The target is a DUF4440 domain-containing protein from Actinomycetes, possibly one domain of a longer chain.

Target sequence: MSDPADIEQLNTLNTAFIEACRLGSWPGLRKLLSDWFRYVDGTTGQMWDMAEYIADLEAHPDPTLRIDQVIIHMAGDTAGVTARTSNRSGTHNRYLDVYAREPSGWRCVQACVWPTQA

Its site combines helices, strands and loops, with aromatic and aliphatic side chains lying among several acidic ones. The binder is a nanobody, numbered sequentially along its chain.

Starting sequence: QVQLQESGGGLEQPGGSLRLSCATSGVDISINAIGWYRQAPGKQRELVATFRSRGTIKYADFVEGRFTISRDNAKNTVYLQMNGLRPEDTAVYYCHAAEGGSARLFRPSYWGQGTQVTVSS

Structure prediction before any mutation:
Amino acid sequence: MSDPADIEQLNTLNTAFIEACRLGSWPGLRKLLSDWFRYVDGTTGQMWDMAEYIADLEAHPDPTLRIDQVIIHMAGDTAGVTARTSNRSGTHNRYLDVYAREPSGWRCVQACVWPTQA
Amino acid sequence: QVQLQESGGGLEQPGGSLRLSCATSGVDISINAIGWYRQAPGKQRELVATFRSRGTIKYADFVEGRFTISRDNAKNTVYLQMNGLRPEDTAVYYCHAAEGGSARLFRPSYWGQGTQVTVSS
Repeated sequence: MSDPADIEQLNTLNTAFIEACRLGSWPGLRKLLSDWFRYVDGTTGQMWDMAEYIADLEAHPDPTLRIDQVIIHMAGDTAGVTARTSNRSGTHNRYLDVYAREPSGWRCVQACVWPTQA
Repeated sequence: QVQLQESGGGLEQPGGSLRLSCATSGVDISINAIGWYRQAPGKQRELVATFRSRGTIKYADFVEGRFTISRDNAKNTVYLQMNGLRPEDTAVYYCHAAEGGSARLFRPSYWGQGTQVTVSS
């Protein structure tokens, strides 16, 4: 169930996801996202599709983005990946990504971020 | 500091029109998400129309082509032209702005005080 190879791959994908966000880079992110990907905006509760999410990412790169306290929980062909995020402006947040095992490998199917401290 | 001030609400007849305005300060509406939500008594706040990052426009399905969002970046103002009003459009309409940020960071957002739109039944 918690195959060490799967944990290592999910860690690698999580790191690559963060780097894509730092750069605002769609090509780096496309390999990570499922075709069915949806983003939940933690402020408004709105669902964003992949095109909306990528447009927002490309408009707002953040090279100072940092993460810590990465936790991965696997359940069969799904996994939750969560971490704290921060940046130079001093915001503090946590995200939860849901990954699913697809024929092409693990892919992120849903992401959500919310604040932890003001 | 970010301030959002709505105006233009009022009482209308079914089929009538209203134009809402949201004057903004402290936020760059040309690059951030800005738009309109509404809340009827006893209901949850719901999207009406918004500009997203890079100027893509999204409308809620219930708008059905009746409302048009627009903006004047030089005046820092966003508008909602509401035509074909129905009693079910009765609600407080809120201006909402969300600052851009990394997809992995909370995006600070701001709400105005709201303007009442009432459509007689």

All structures and outcomes here are computed, and none has been confirmed by experiment. The starting design, which has no reliably modelled pose, is the first incumbent, meaning the best design so far. Mutated residues belong to the binder, and the residues they touch belong to the target.

## Round 1

Arg54Gly+Ala103Tyr+Leu105Pro alters CDR2 and CDR3, where no contacts can yet be assigned. The variant ranks lower. Its placement is also uncertain, leaving no structural explanation.

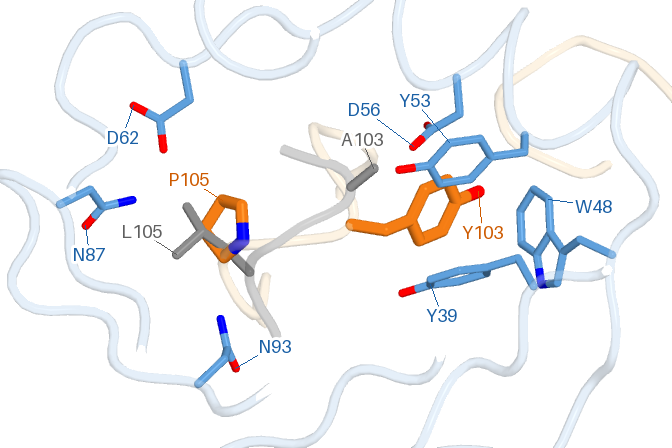
Leu105Pro+Ala103Tyr near target Tyr53, Asp56 and Asn93, with old side chains gray, new ones orange and target residues blue. Dashes in these pictures mark polar contacts in a single prediction; the text follows the consensus of the predictions, so the two can differ.

## Round 2

Ser53Thr+Leu105Ile+Ser109Asn changes three residues with no known partners. It is predicted to bind better and becomes the incumbent. A pose emerges: CDR2's Thr53 packs against Ala55 and Asp56, hydrogen bonding to the latter. In CDR3, Ile105 rests on Leu65, Thr85, Ser86, Asn87 and Asn93, and Asn109 meets Thr43. The two beta-branched side chains may steady their loops, though no single mutation can be credited.

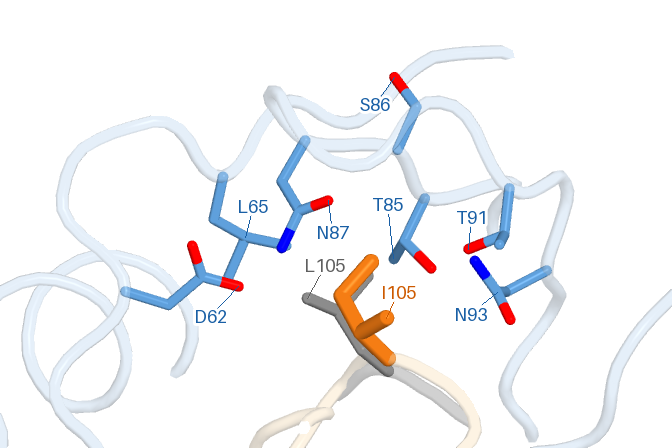
Leu105Ile beside target Leu65, Thr85 and Asn93.

## Round 3

Thr53Ser+Ile105Leu reverts the residues against Asp56 and the Leu65 patch. Computed binding goes down. Ser53 keeps its hydrogen bond but loses Ala55, Leu105 retains the same partners, and binder Ser102 loses Asp62. Branching at one or both positions probably improves the fit.

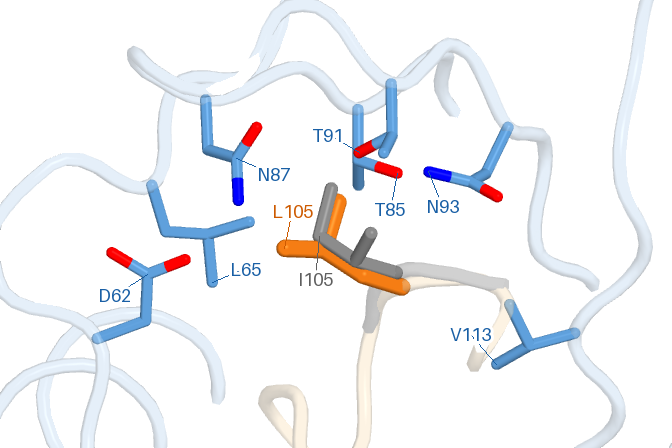
Ile105Leu beside target Leu65, Thr85 and Asn93.

## Round 4

Arg104Leu replaces a CDR3 arginine that lies against Phe17, Ile18, Cys21, Leu65 and Tyr95, forms a salt bridge with Asp97, and hydrogen bonds through its backbone to Thr85. The variant ranks far worse, with no dependable pose. Leucine supplies hydrocarbon but presumably lacks the reach and charge to engage Asp97.

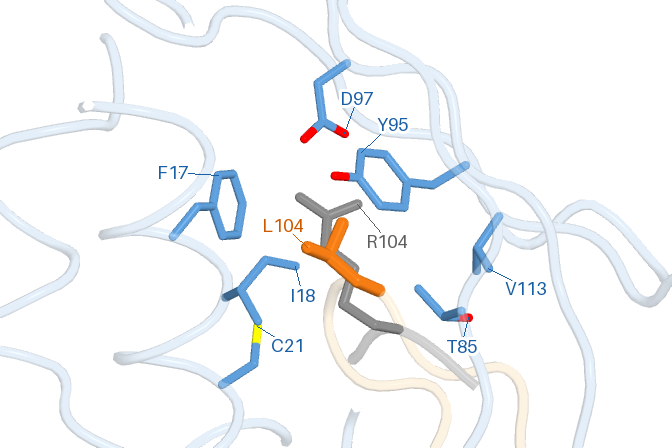
Arg104Leu among target Phe17, Tyr95 and Asp97.

## Round 5

Ile105Glu+Phe106Arg changes the residue on the Leu65 patch and its neighbor, which contacts Thr43 and Pro115 and makes a backbone hydrogen bond to Asn93. The pair is computed to be unfavorable. Glu105 sits near the like-charged Asp62, Arg106 only grazes Asn93, and binder Ser102 loses Asp62. Lost packing and repulsion probably both contribute.

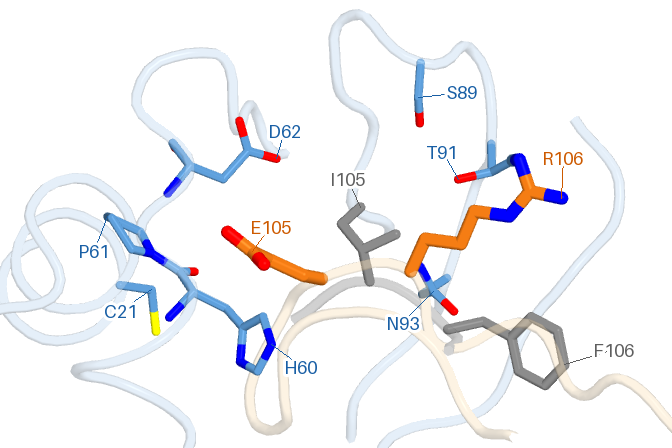
Ile105Glu+Phe106Arg near target Asp62 and Asn93.

## Round 6

Lys58Ala shortens a CDR2 residue with no consistent target contact. Computed binding goes down sharply, and the pose becomes uncertain. The contacts do not explain this, although a positive charge could favor an acidic surface from a distance.

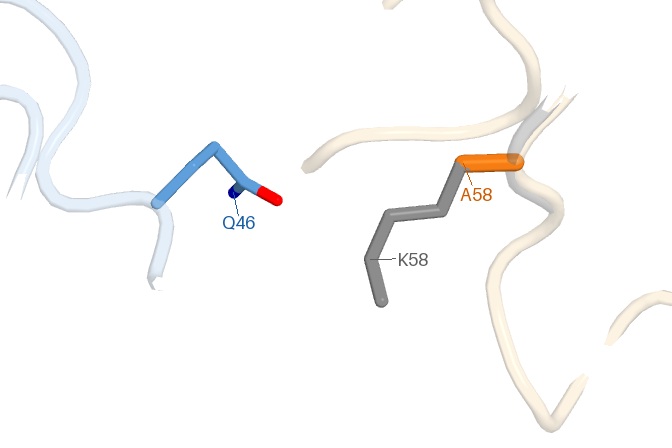
Lys58Ala laid onto the earlier pose, near target Gln46.

## Round 7

Lys58Ser puts a small polar residue in place of the same lysine. It ranks far lower, again without a settled pose. A hydroxyl apparently cannot replace lysine's charge or length.

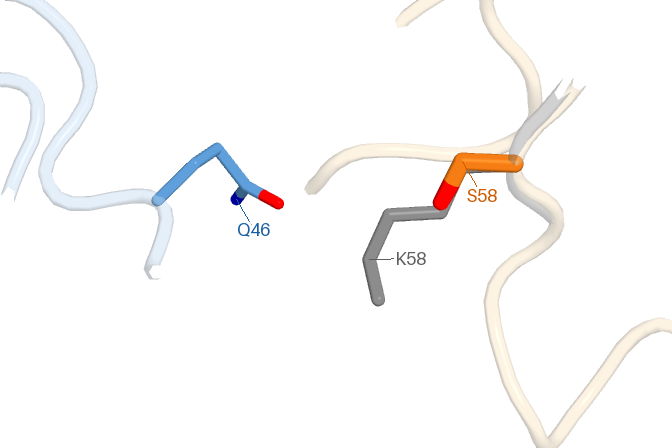
Lys58Ser laid onto the earlier pose, near target Gln46.

## Round 8

Arg54Tyr+Gly101Ile+Arg104Val replaces an arginine paired with Glu58, a CDR3 glycine brushing His60, and the arginine paired with Asp97. The combination ranks worse and cannot be placed reliably. Removing two salt-bridging residues is a plausible cause, and it obscures any effect of Ile101.

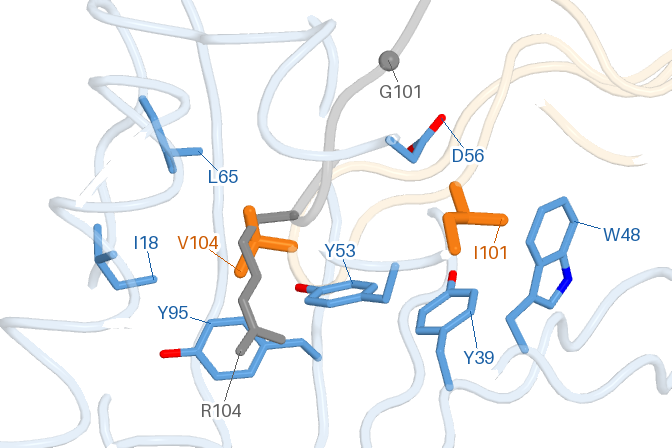
Arg104Val+Gly101Ile near target Ile18, Trp48 and Tyr95.

## Round 9

Ile31Gln+Ile105His+Arg107Asn alters a faint CDR1 contact with His60, the packing on the Leu65 patch, and a CDR3 salt bridge to Asp56. It is predicted to bind worse. No clear pose remains, perhaps because both nonpolar packing and a charge pair are sacrificed.

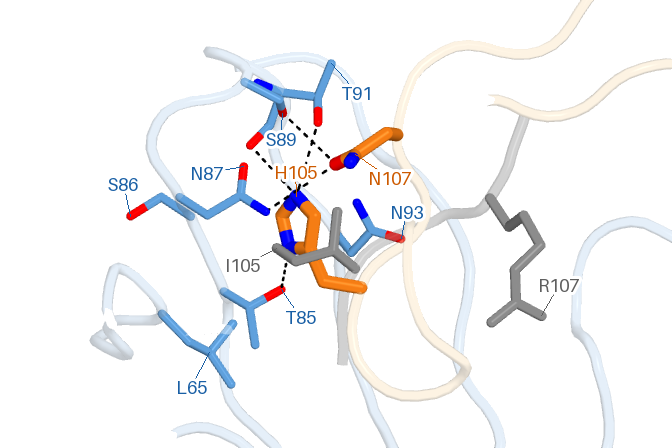
Ile105His+Arg107Asn near target Leu65, Thr85 and Asn93.

## Round 10

Arg52Tyr+Arg54Glu replaces two CDR2 arginines, the first lying on Trp48 and pairing with Glu52, the second pairing with Glu58. The result ranks far lower, with its orientation unresolved. Turning a positive loop more negative likely suits this acidic helix poorly.

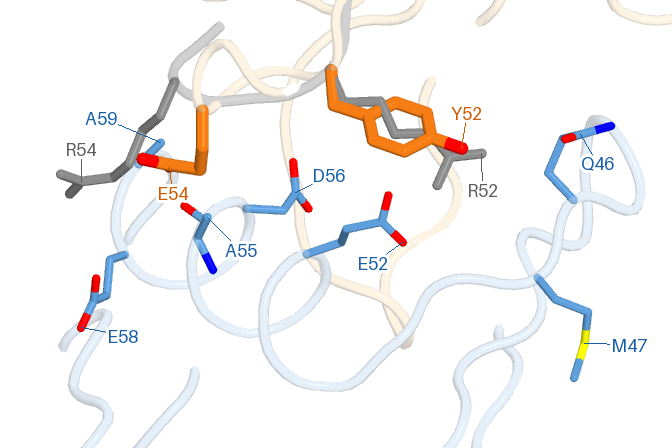
Arg52Tyr+Arg54Glu laid onto the earlier pose, near target Glu52 and Glu58.

## Round 11

Thr53Val+Arg104Asn+Arg107Lys changes two partners of Asp56 along with the partner of Asp97. Computed binding goes down steeply, and the model finds no convincing pose. Losing Arg104 could suffice, judging from round 4, but valine also lacks threonine's hydrogen-bonding hydroxyl.

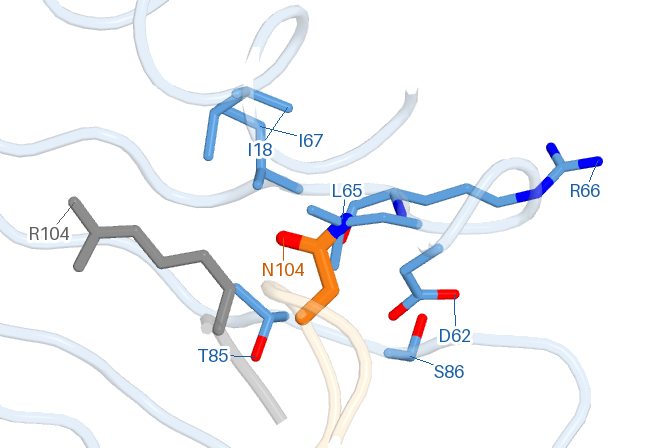
Arg104Asn laid onto the earlier pose, near target Ile18, Leu65 and Thr85.

## Round 12

Arg52Trp+Thr53Trp+Ile105His puts aromatic rings in place of residues touching Glu52, Asp56 and the Leu65 patch, respectively. The variant ranks far worse and lacks a trustworthy pose. Two adjacent tryptophans may crowd the helix while forfeiting the original polar bonds.

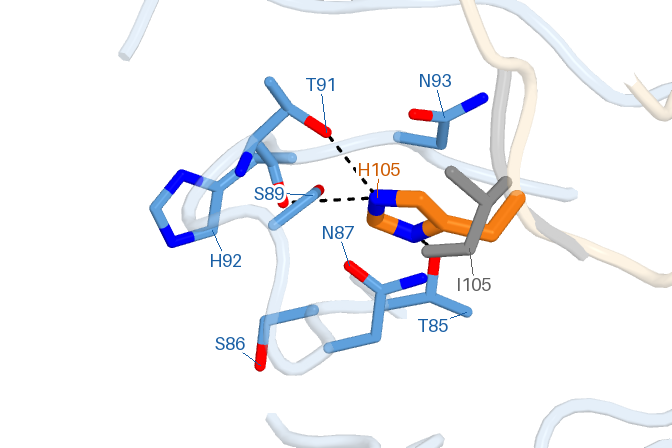
Ile105His beside target Thr85, Asn87 and Asn93.

## Round 13

Asn109Asp swaps the amide resting on Thr43 for a carboxylate. It is computed to be strongly unfavorable, and the pose is no longer defined. Because shape hardly changes, negative charge near an already acidic site is the likely problem.

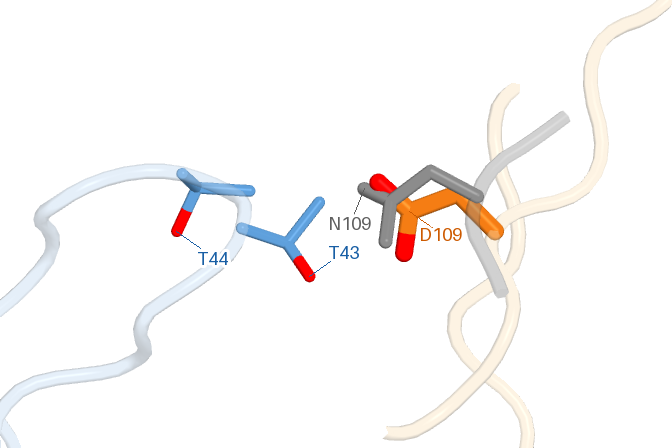
Asn109Asp beside target Thr43 and Thr44.

## Round 14

Gly101Val adds a side chain where glycine just skims His60. The variant is predicted to bind far better and becomes the incumbent. Val101 nestles against Tyr39, Asp41 and Trp48, with backbone hydrogen bonds to Tyr39 and Asp56. Valine probably fills space beside the aromatic rings and restrains CDR3.

The surrounding interface shifts too. On the binder, Asn32 gains a hydrogen bond to His60, Ala33 meets Trp48, and Arg52 bonds to the Met47 backbone, while Ser102 leaves Asp62 and Ala103 leaves Tyr53.

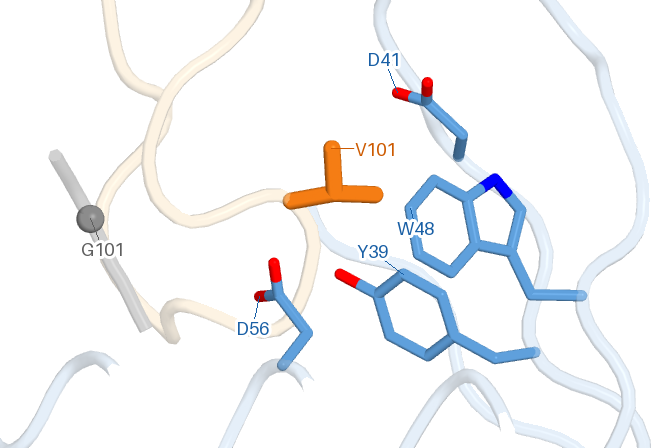
Gly101Val, with the old binder laid onto the new pose, among target Tyr39, Asp41, Trp48 and Asp56.

## Round 15

Arg54Asp+Ser102Gly changes an arginine now resting on Ala55 and a serine that packs against Tyr53, Asp56 and Leu57, hydrogen bonding to Asp56 and the Leu57 backbone. The pair ranks far lower, without a credible pose. Losing the hydroxyl, loosening CDR3 or adding negative charge could each be responsible.

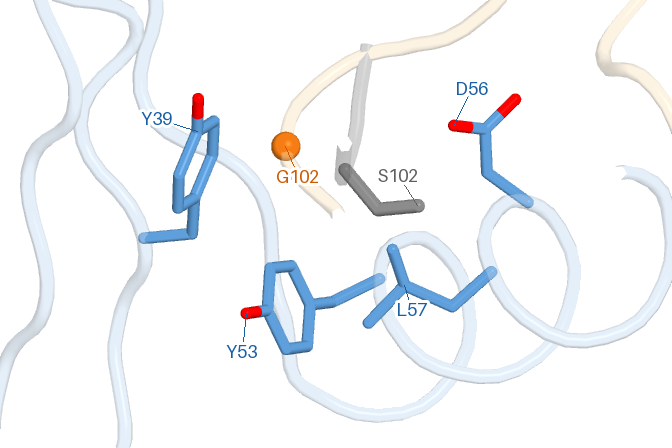
Ser102Gly beside target Tyr53, Asp56 and Leu57.

## Round 16

Thr56Ser removes a methyl group from a CDR2 residue touching Glu52. It ranks about the same, so the incumbent stays. Ser56 makes only slight contact with Glu52, and binder Leu47 loses Gln46, suggesting that neither contact contributes much.

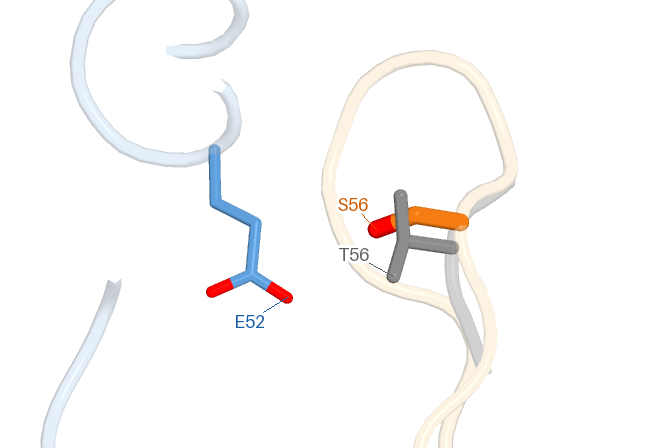
Thr56Ser beside target Glu52.

## Round 17

Arg54Gly+Asn109Ser shrinks the residues against Ala55 and Thr43. Computed binding goes up, and both mutations are carried forward. Gly54 scarcely reaches Ala55, Ser109 still meets Thr43, and binder Thr53 gains Trp48 as binder Leu47 loses Gln46. Glycine may let CDR2 settle closer, but the two effects cannot be separated.

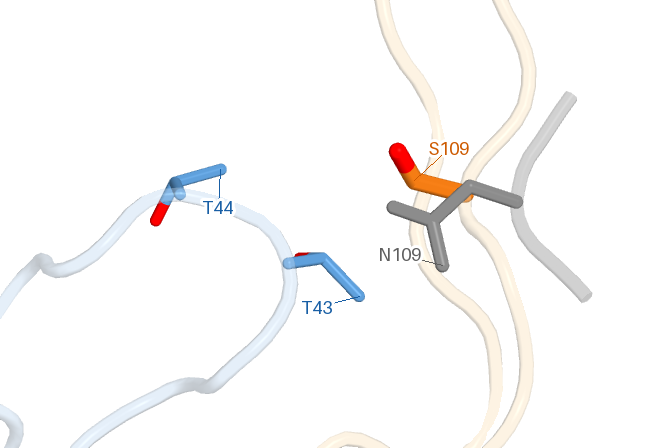
Asn109Ser beside target Thr43 and Thr44.

## Round 18

Ala33Met+Ser102Phe enlarges the alanine on Trp48 and the serine bonded to Asp56 and Leu57. The variant ranks far worse. Met33 still touches Trp48, and Phe102 reaches Tyr39, Trp48, Tyr53 and Asp56, but only its backbone bond to Asp56 survives. Binder Arg52 and Thr56 lose packing against Glu52, and Thr53 loses Trp48, suggesting that the added bulk displaces CDR2.

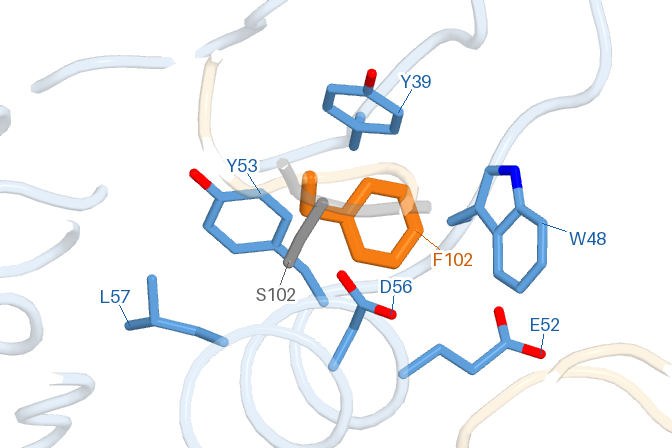
Ser102Phe among target Tyr39, Trp48, Tyr53 and Asp56.

## Round 19

Thr56Lys+Arg104Ile replaces the threonine on Glu52 and the arginine reaching past Phe17 and Tyr95 to Asp97. It is predicted to bind far worse. Lys56 forms salt bridges with Asp49 and Glu52, and binder Arg107 gains His60. Ile104 keeps the hydrophobic partners and the backbone bond to Thr85, but loses Asp97. Binder Thr53, Ile105 and Phe106 each shed a contact. The new surface charge pairs apparently cannot make up for the more enclosed one.

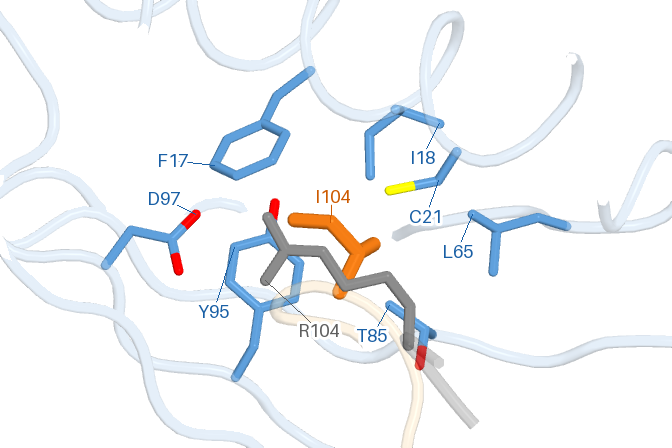
Arg104Ile among target Phe17, Tyr95 and Asp97.

## What the target favors

The best design comes from round 17 and ranks far higher than the start, with a confidently predicted interface. It carries Ser53Thr+Arg54Gly+Gly101Val+Leu105Ile, position 109 having returned to serine.

Final sequence: QVQLQESGGGLEQPGGSLRLSCATSGVDISINAIGWYRQAPGKQRELVATFRTGGTIKYADFVEGRFTISRDNAKNTVYLQMNGLRPEDTAVYYCHAAEGVSARIFRPSYWGQGTQVTVSS

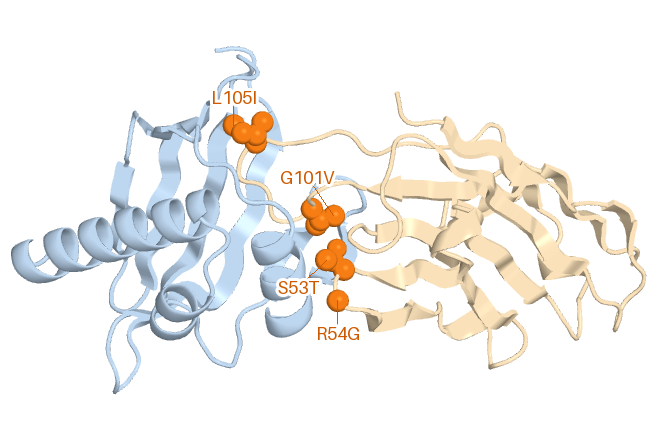
The final complex, with the target pale blue, the binder pale orange and side chains that differ from the start as orange spheres.

The predictions favor an interface carried mainly by CDR3. Position 101 suits a compact hydrophobic residue against target Tyr39 and Trp48, and 102 a small hydrogen bonder beside Asp56 and Leu57. Position 104 calls for arginine, whose long chain crosses a hydrophobic surface to Asp97. Ile105 covers the Leu65 patch, while Phe106 lies against target Gly42, Thr43, Val113, Trp114 and Pro115. Position 109 accepts a small, neutral polar residue.

In CDR2, the predictions favor threonine at 53 against target Asp56, and positive charge at 52 and 58, both of which pair with target Glu52 in the final model. Position 54 can do without a side chain, and 56 tolerates serine or threonine.

The changes to avoid are replacing Arg104 or Lys58 and adding acidic residues at the interface. Bulky residues at 33, 52, 53 and 102 also look unfavorable, though they were tried only in combinations.